Editing a nanobody against RimM

The target was ribosome maturation factor RimM from a Chloroflexota bacterium.

Target sequence: MSSSTSKPTSEPLAVARVMGVRGLKGDLRVMSLTDAPERLSVGELVVVEGETAPREILEAGIAKHGPVLRLVGITDRDEASSLIGRHLMAPEPPDDLPAGTYWWHELEGLEVITTNGRAIGLLEEVFRVGSNEVYRVVGSDGEVLVPSLQSIVVKIDVTAGQMTIHDPAEWLEEV

Starting nanobody: DVQLVESGGGLVQPGGSLRLSCAASESLDRLGSYAWYRQGPGEQRELVAVIIGQKHELYADSVKGRFTISRDNAKNMVYLLMSNLRPEDTAVYYCNRGKDGPWGQGTQVTVSS

Computed backbone of the complex, before any changes:
């Protein structure tokens, strides 16, 4: 999976990429980029890369070479062809996130310190394993993977540019 | 210069179990993380499980509840216990400390009815 636009990895992820056109009605052959197949179901909204308004998925199916979608407003082969190579993005998330949630781009670059003030390193990457988010923190002593758990992450202060965690010796050595 | 060598793969029937082993040439890092990845035919390598430090186990959704990662510091081993195996679990399995290699040869798991 790759982003053809090199957009920041901290933005909402693409759910599909347009690979081609099918038929006479502007059907799009896509490559799914999501583990949640319902994101590409009839009635769902996507935002075409380079556009601002969402488009509803009017039809969805599986053909021999993969998923096929039809979007509101894409009604002929010429219009559909203009989308080849573009990503279909999840709709823009709400302007205000619930308390305790953060955009991944706000987390990347935070200084990670312990509750005693000891510097661990910089948060260089957020990634997901199943339903869990993990922070890759890199400092002078190497890499520490920090699970996004309330028992480990004490405070996130994006304005101050800091994340406070319990000392890794406490939770990395728990049996 | 720590080497990680995978073993324990084989042919198994659907619903069966298999334990993969990852042997380290030196003591495991007590504060380190170890992971299992797999790559099926024509697919990209995917993270299957990671153990962070001594006990924080995380799993891909596709294997959660069926696979268990563990480490044995005394034997310098990391294990992947796979149960209720399915044909889609067929892949070469790799053990690594990170996502960027170097990668070993892996161990083949084939699940066929």
């Amino acid at each position: 999976m790759s982003s053809s636009t090199s957009k920041p990895t901290s933005e909402p992820l693409a759910v599909a990429r347009v690979m081609g056109v099918r038929g006479l009605k502007g059907d799009l052959r896509v490559m799914s980029l999501t583990d949640a197949p319902e994101r590409l179901s009839v009635g769902e909204l996507v935002v075409v890369e380079g556009e601002t308004a969402p488009r509803e998925i009017l039809e969805a199916g599986i053909a021999k070479h993969g998923p096929v979608l039809r979007l509101v407003g894409i009604t002929d082969r010429d219009e559909a062809s203009s989308l080849i190579g573009r990503h279909l993005m999840a709709p823009e998330p709400p302007d205000d996130l619930p308390a305790g949630t953060y955009w991944w781009h706000e987390l990347e670059g935070l200084e990670v310190i312990t509750t005693n003030g000891r510097a661990i390193g910089l948060l260089e990457e957020v990634f997901r394993v199943g339903s869990n988010e993990v922070y890759r923190v890199v400092g002078s002593d190497g890499e520490v993977l920090v699970p996004s758990l309330q028992s480990i992450v004490v405070k996130i202060d994006v304005t101050a540019g800091q994340m406070t965690i319990h000392d890794p010796a406490e939770w990395l050595e728990e049996v | 210069d720590v080497q990680l060598v995978e073993s324990g793969g084989g042919l198994v029937q659907p619903g069966g179990s298999l334990r993969l082993s990852c042997a380290a040439s030196e003591s495991l890092d007590r504060l380190g993380s170890y992971a299992w990845y797999r790559q099926g035919p024509g697919e990209q390598r995917e993270l299957v499980a990671v153990i962070i430090g001594q006990k924080h186990e995380l799993y891909a959704d596709s294997v959660k509840g069926r696979f268990t990662i563990s480490r044995d510091n005394a034997k310098n081993m990391v294990y992947l216990l796979m149960s209720n195996l399915r044909p889609e679990d067929t892949a070469v399995y790799y053990c690594n400390r990170g996502k960027d290699g170097p990668w070993g040869q892996g161990t083949q798991v084939t699940v066929s009815s």

Every structure and effect reported here came from computational prediction, and none was measured.

The first step was H56S, in the binder's CDR2 (numbered sequentially along the chain, not by an antibody scheme), and with it the binder was expected to bind far less tightly. H56 had formed a hydrogen bond to the backbone of the target's W171, whereas S56 made no consistent contact. Serine can also form hydrogen bonds, but it was probably too short to span this gap. Contacts shifted elsewhere too, including the loss of those from the binder's L31 to E173 and from its K55 to V175. The starting design remained the template, the design on which each new edit was made.

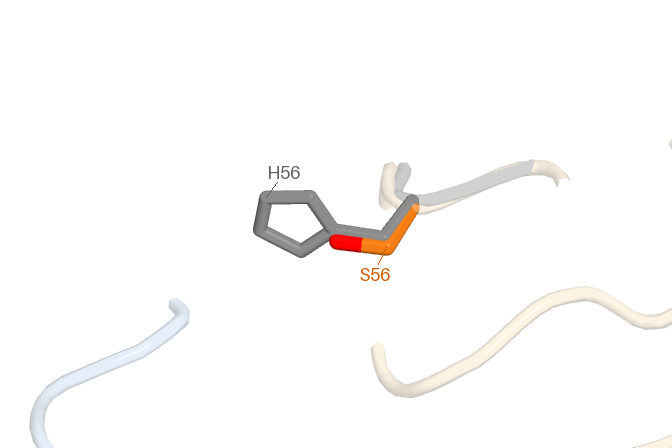
H56S, with the earlier binder laid onto the new pose and no target residue near enough to draw; close-ups show the old side chain in gray, the new one in orange and target residues in blue. Each close-up shows one of several predicted models, with close polar atoms joined by dashes; some don't hold up in repeat predictions, and the text doesn't count them.

Next came R30F in CDR1 together with L58I in CDR2, and the predicted affinity came out far behind the template's. R30 had only grazed the target's L172 and E173, while L58 had rested against V129 and N132. The variant could not be placed reliably on the target, so there were no new contacts to read. Losing a positive charge or moving a branch closer to the backbone could each have mattered. Both edits were dropped.

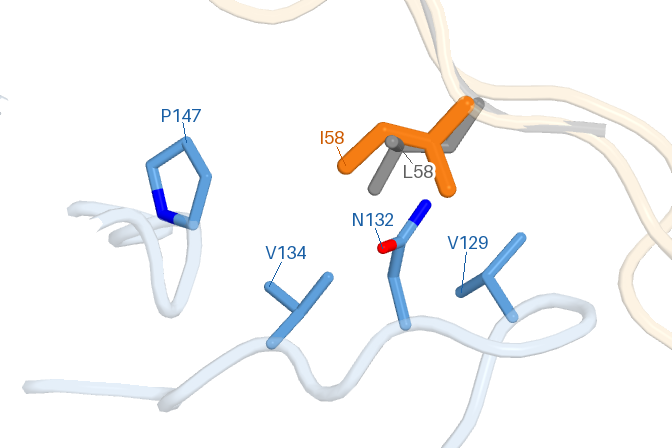
L58I, shown with the target's V129, N132, V134 and P147.

With I52D in place in CDR2, the binder appeared in the prediction to underperform the template by a wide margin. I52 had lain against the target's L145 and P147, and with aspartate there no trustworthy pose emerged. Burying a carboxylate against nonpolar side chains strips away its water and offers no partner in return, which was the likely problem. I52 stayed.

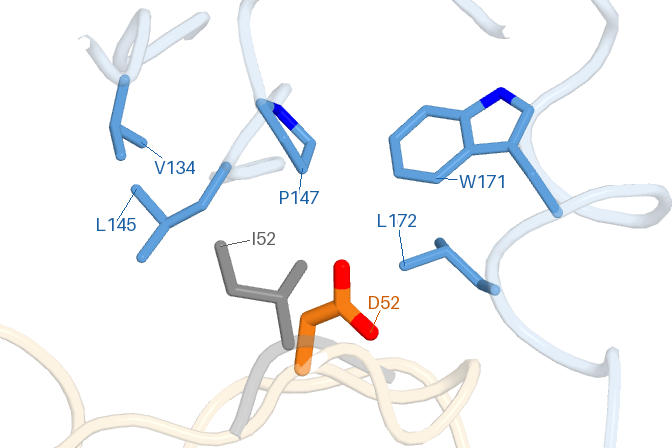
I52D, with the variant laid onto the earlier design's pose, among the target's V134, L145, P147, W171 and L172.

The S33N edit in CDR1 left predicted affinity about where it was. Serine had touched the target's L145, and asparagine did the same. The position seemed to have room for a somewhat larger polar group, but a leucine side chain offers an amide nothing to hydrogen bond with. The template kept S33.

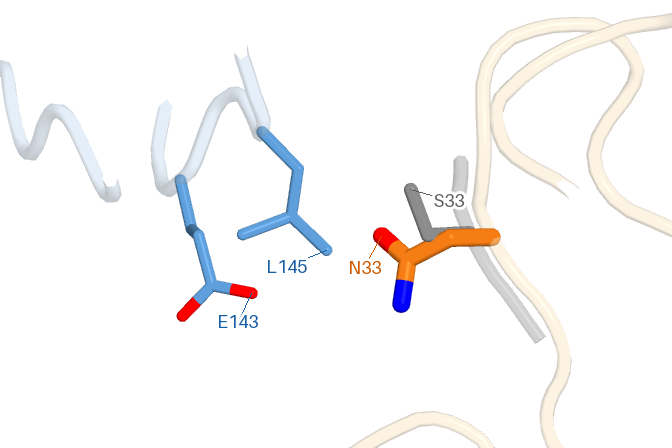
S33N, shown with the target's E143 and L145.

With Q54V and Y59K, both in CDR2, modelled binding came out much weaker than for the template. Position 54 kept its hydrogen bond to the target's L172 and its contact with E173, and position 59 kept its hydrogen bond to G130. Both bonds ran from backbone to backbone, so they could survive a change of side chain. The losses were nearby: the binder's K55 left E174 and V175, and its L31 left E173. A looser hold on the target's C-terminal tail may explain the drop, though neither edit could be singled out. Neither was kept.

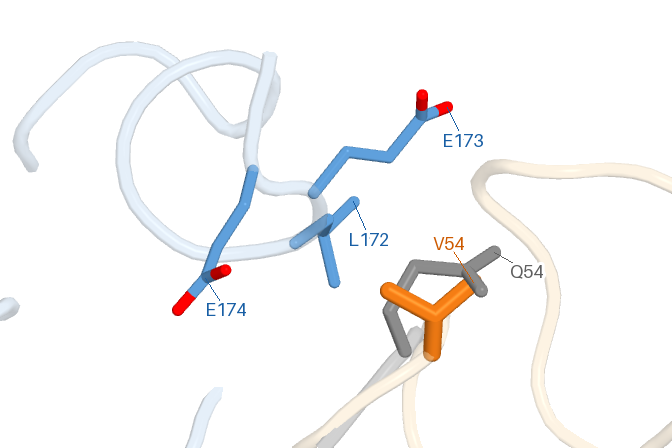
Q54V, shown with the target's L172, E173 and E174.

With L31I in CDR1 and V50N in CDR2, the binder was expected to bind much less tightly. L31 had leaned on the target's L172 and E173, and V50 on V129, but the variant had no dependable placement. Setting a polar amide against a valine was a plausible cause, as was the altered shape at position 31. The two effects could not be separated, and the template was unchanged.

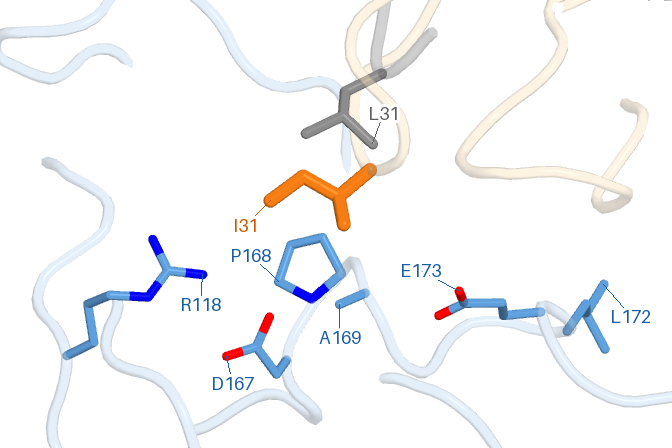
L31I, shown with the target's R118, D167, P168, A169, L172 and E173.

The predicted affinity of the Q54H variant came out behind the template's. Histidine preserved the backbone hydrogen bond to the target's L172 but gave up glutamine's contact with E173. Next door, the binder's K55 picked up L172 and E173 and lost V175, while I52 gained L172. The flexible glutamine may have fitted along the tail better than a rigid ring, and it was retained.

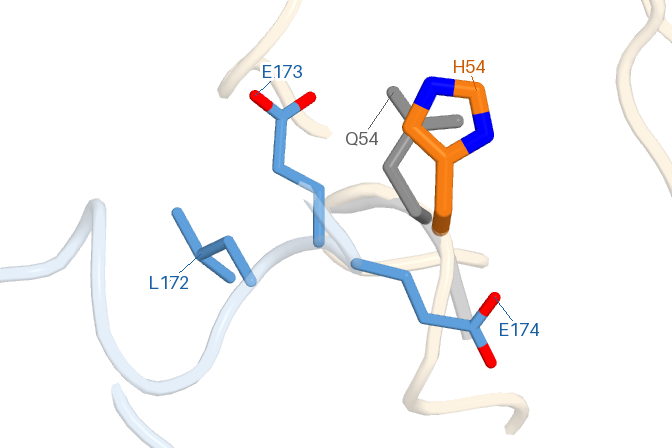
Q54H, shown with the target's L172, E173 and E174.

With K55R in CDR2, the binder was predicted to outbind the template. Lysine had lain against the target's E174 and V175. Arginine only brushed W171, L172, E173 and V175, while the binder's Q54 gained a contact with E174. Such light contacts did not clearly explain the gain, although arginine's broad, positively charged end may have suited this acidic stretch. K55R became part of the template.

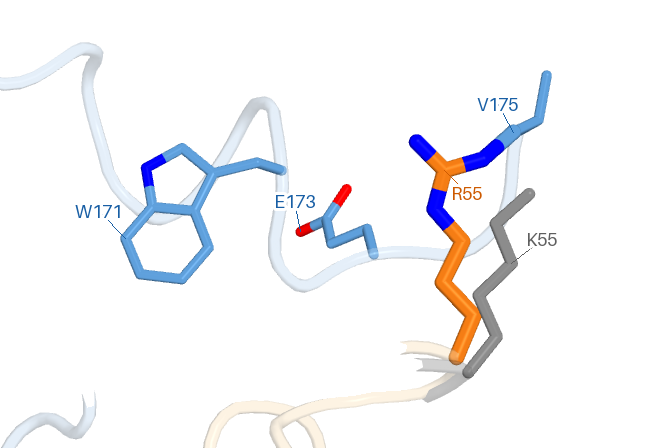
K55R, with the earlier binder laid onto the new pose, beside the target's W171, E173 and V175.

The G53S edit in CDR2 compromised predicted affinity. Glycine had sat just within reach of the target's L172, and serine made only faint contact with W171 and L172. The binder's Q54, however, lost both its backbone hydrogen bond to L172 and its contact with E173, and L31 also lost E173. New contacts from L31 to A169, I52 to W171 and K99 to F127 evidently did not compensate. Glycine takes little space and allows backbone angles that other residues resist, so even a small side chain may have disturbed the loop's fit. G53 stayed.

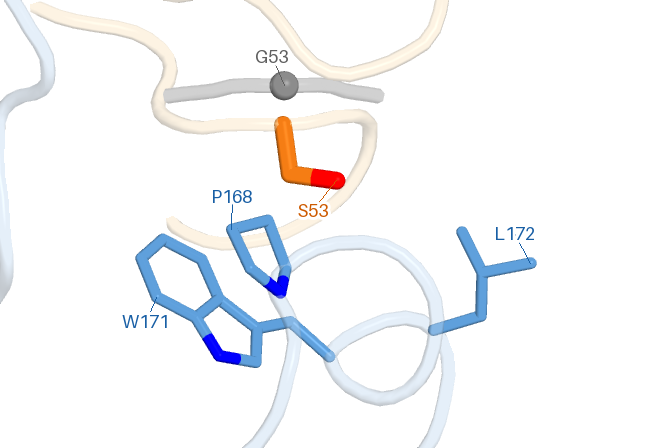
G53S, shown with the target's P168, W171 and L172.

With L31K, computed binding came out about equal to the template's. Lysine kept leucine's contact with the target's L172, presumably through the nonpolar part of its chain, but lost the one with E173. Its positive charge formed no salt bridge, a reminder that opposite charges do not pair up simply because they are in the same neighborhood. The edit was not adopted.

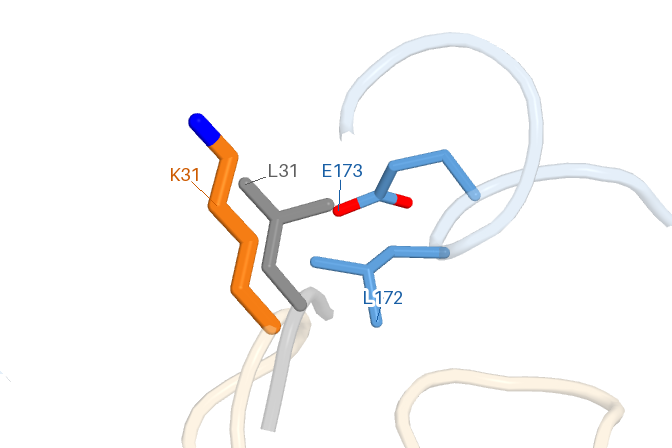
L31K, shown with the target's L172 and E173.

With R55M, the binder was expected to bind less tightly. Arginine's glancing contacts with the target's W171, L172, E173 and V175 gave way to a firmer one between methionine and E174. Methionine is long and flexible but uncharged, so the result suggested that a positive charge near the acidic tail was worth more than close contact alone. The template kept R55.

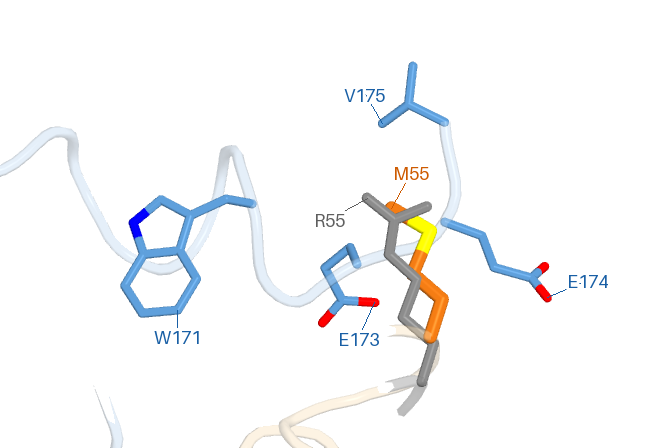
R55M, shown with the target's W171, E173, E174 and V175.

The modelled affinity of the L31R variant came out ahead of the template's. Arginine preserved leucine's contacts with the target's L172 and E173, extended to A169, and formed a salt bridge with E173. The binder's Q54 also gained V175 and its R55 gained E174, though H56 lost touch with P147. Lysine had brought the same charge without a benefit, so arginine's longer reach and its capacity for several hydrogen bonds probably made the difference. L31R was carried forward.

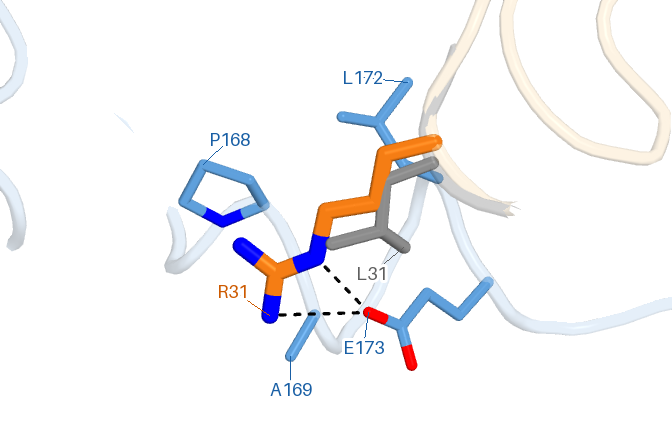
L31R, shown with the target's P168, A169, L172 and E173.

With H56I and the CDR3 edit G98W in place together, the binder appeared in the prediction to outbind the template. H56 had touched the target's W171 and hydrogen bonded to its backbone; I56 gave up that bond and nestled against P147 and W171. G98 had made no lasting contact, whereas W98 spread across F127, V129, V134 and L145, a nonpolar patch on the target's strands. The pose shifted as well. The binder's S33 and I52 left L145, Y59 lost its backbone hydrogen bond to G130, and K99 gained F127.

Burying more hydrophobic surface plausibly outweighed the lost hydrogen bonds. Because neither edit was tried alone, the credit belonged to the pair, and both entered the template.

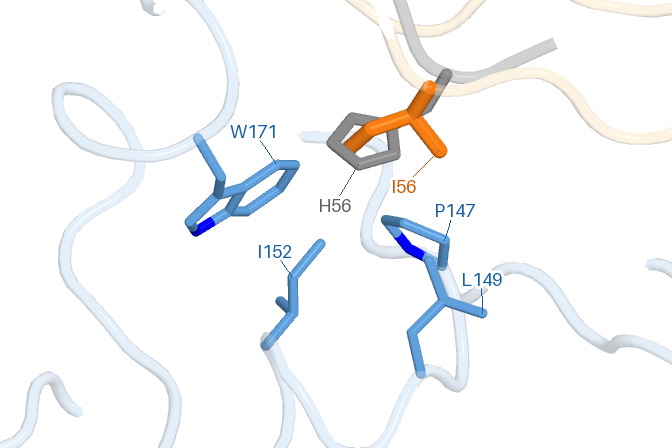
H56I, shown with the target's P147, L149, I152 and W171.

The K99E edit in CDR3 lowered predicted affinity. Lysine had rested on the target's F127, while glutamate ended up against E143, bringing two negative charges together. The binder's W98 also lost V134, although I52 regained L145 and Y59 recovered its bond to G130. Charge repulsion was the likeliest cause of the decline, and K99 stayed.

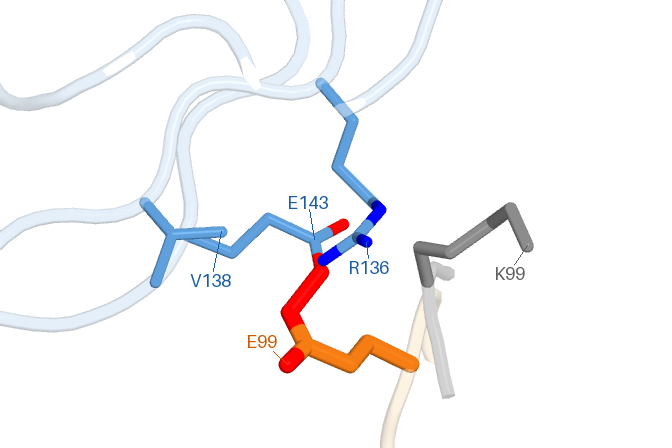
K99E, with the earlier binder laid onto the new pose, beside the target's R136, V138 and E143.

With G53I, computed binding came out far weaker than for the template. Isoleucine pressed against the target's L172, which glycine had only skimmed, but the binder's R31 lost its contacts with A169, L172 and E173. The bulky side chain seemed to gain its own contact by crowding out a more useful residue. As with serine, adding a side chain here disturbed other residues' hold on the target, so glycine was kept.

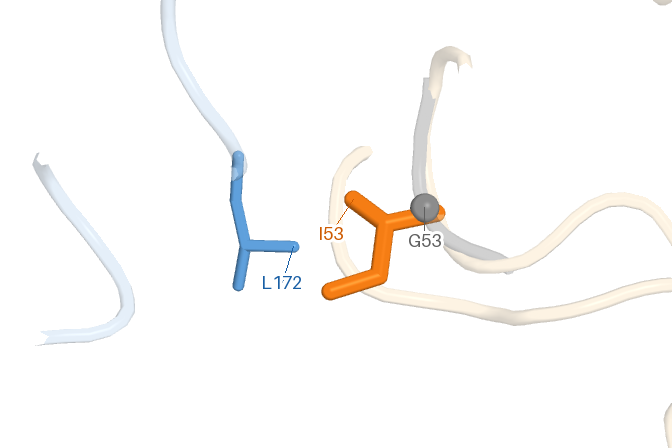
G53I, with the earlier binder laid onto the new pose, beside the target's L172.

With Q54W, the binder was expected to bind less tightly. Tryptophan kept the backbone hydrogen bond to the target's L172 and the contacts with E173 and E174, but lacked glutamine's contact with V175. The binder's R55 also lost V175, and its R31 lost A169. Every variant that replaced Q54 had kept the backbone bond while R55 or its lysine predecessor lost V175, suggesting that glutamine helped the loop sit along the end of the tail. The template kept Q54.

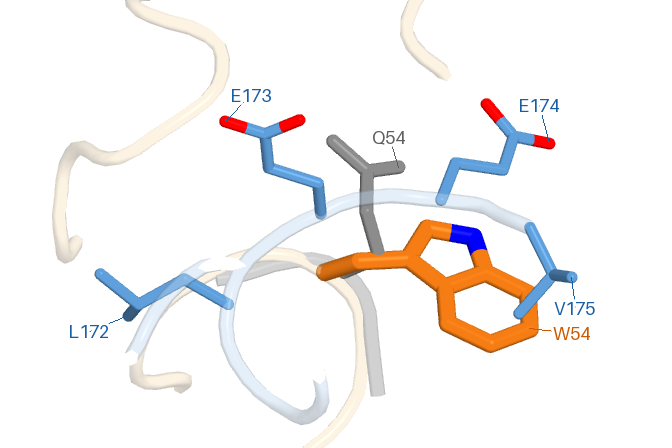
Q54W, shown with the target's L172, E173, E174 and V175.

The predicted affinity of the I56L variant came out behind the template's. Leucine still touched the target's W171 but missed P147, and the binder's W98 lost V129 and V134. A restored contact from I52 to L145 and a salt bridge from K99 to E125 did not make up for this. Leucine and isoleucine differ only in where they branch, so shape probably mattered here as well as hydrophobicity. I56 stayed.

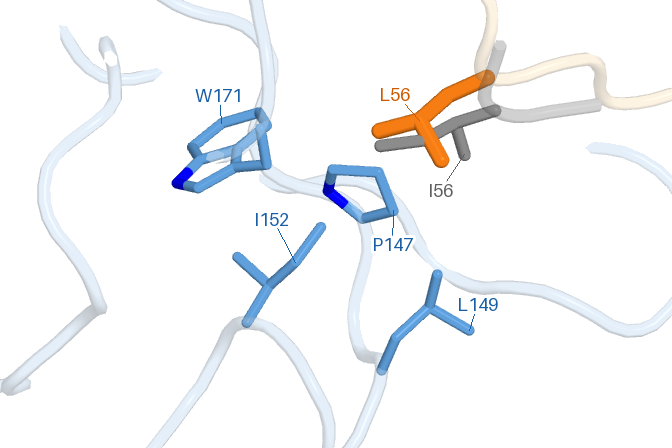
I56L, shown with the target's P147, L149, I152 and W171.

The best design overall carried L31R, K55R, H56I and G98W. It was predicted to bind far better than the starting nanobody, and its interface was modelled with confidence.

Final nanobody: DVQLVESGGGLVQPGGSLRLSCAASESLDRRGSYAWYRQGPGEQRELVAVIIGQRIELYADSVKGRFTISRDNAKNMVYLLMSNLRPEDTAVYYCNRWKDGPWGQGTQVTVSS

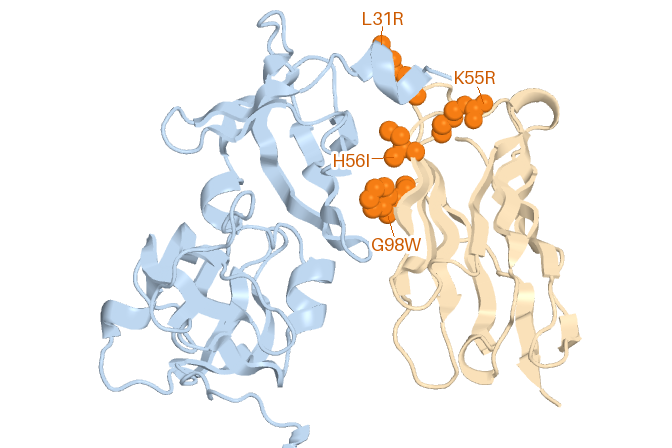
The whole final complex, with the target in pale blue, the binder in pale orange and the side chains that differ from the start as orange spheres.

The predictions favored a binder that covered two neighboring parts of RimM. The first was the largely nonpolar surface formed by the target's F127, V129, V134, L145 and P147, with W171 beside it. Hydrophobic binder residues carried this part: L47, V50 and L58 against V129, I52 against V134 and P147, and the large ring of W98 across the strands. At position 56, isoleucine bridged P147 and W171 and was preferred to leucine, though its advantage over histidine was seen only alongside W98.

The second was the target's C-terminal helix and acidic tail, from A169 to V175. Here the predictions favored arginine at binder position 31 for a salt bridge to E173, glutamine at 54 with its backbone bonded to L172, and arginine at 55, which in the final model hydrogen bonded to the backbone of V175. Glycine was preferred at 53, and lysine over glutamate at 99.

The changes to avoid, by these predictions, were a negative charge at 52 or 99, a side chain at 53, an aromatic ring at 54, an uncharged replacement at 55 and a short polar residue at 56.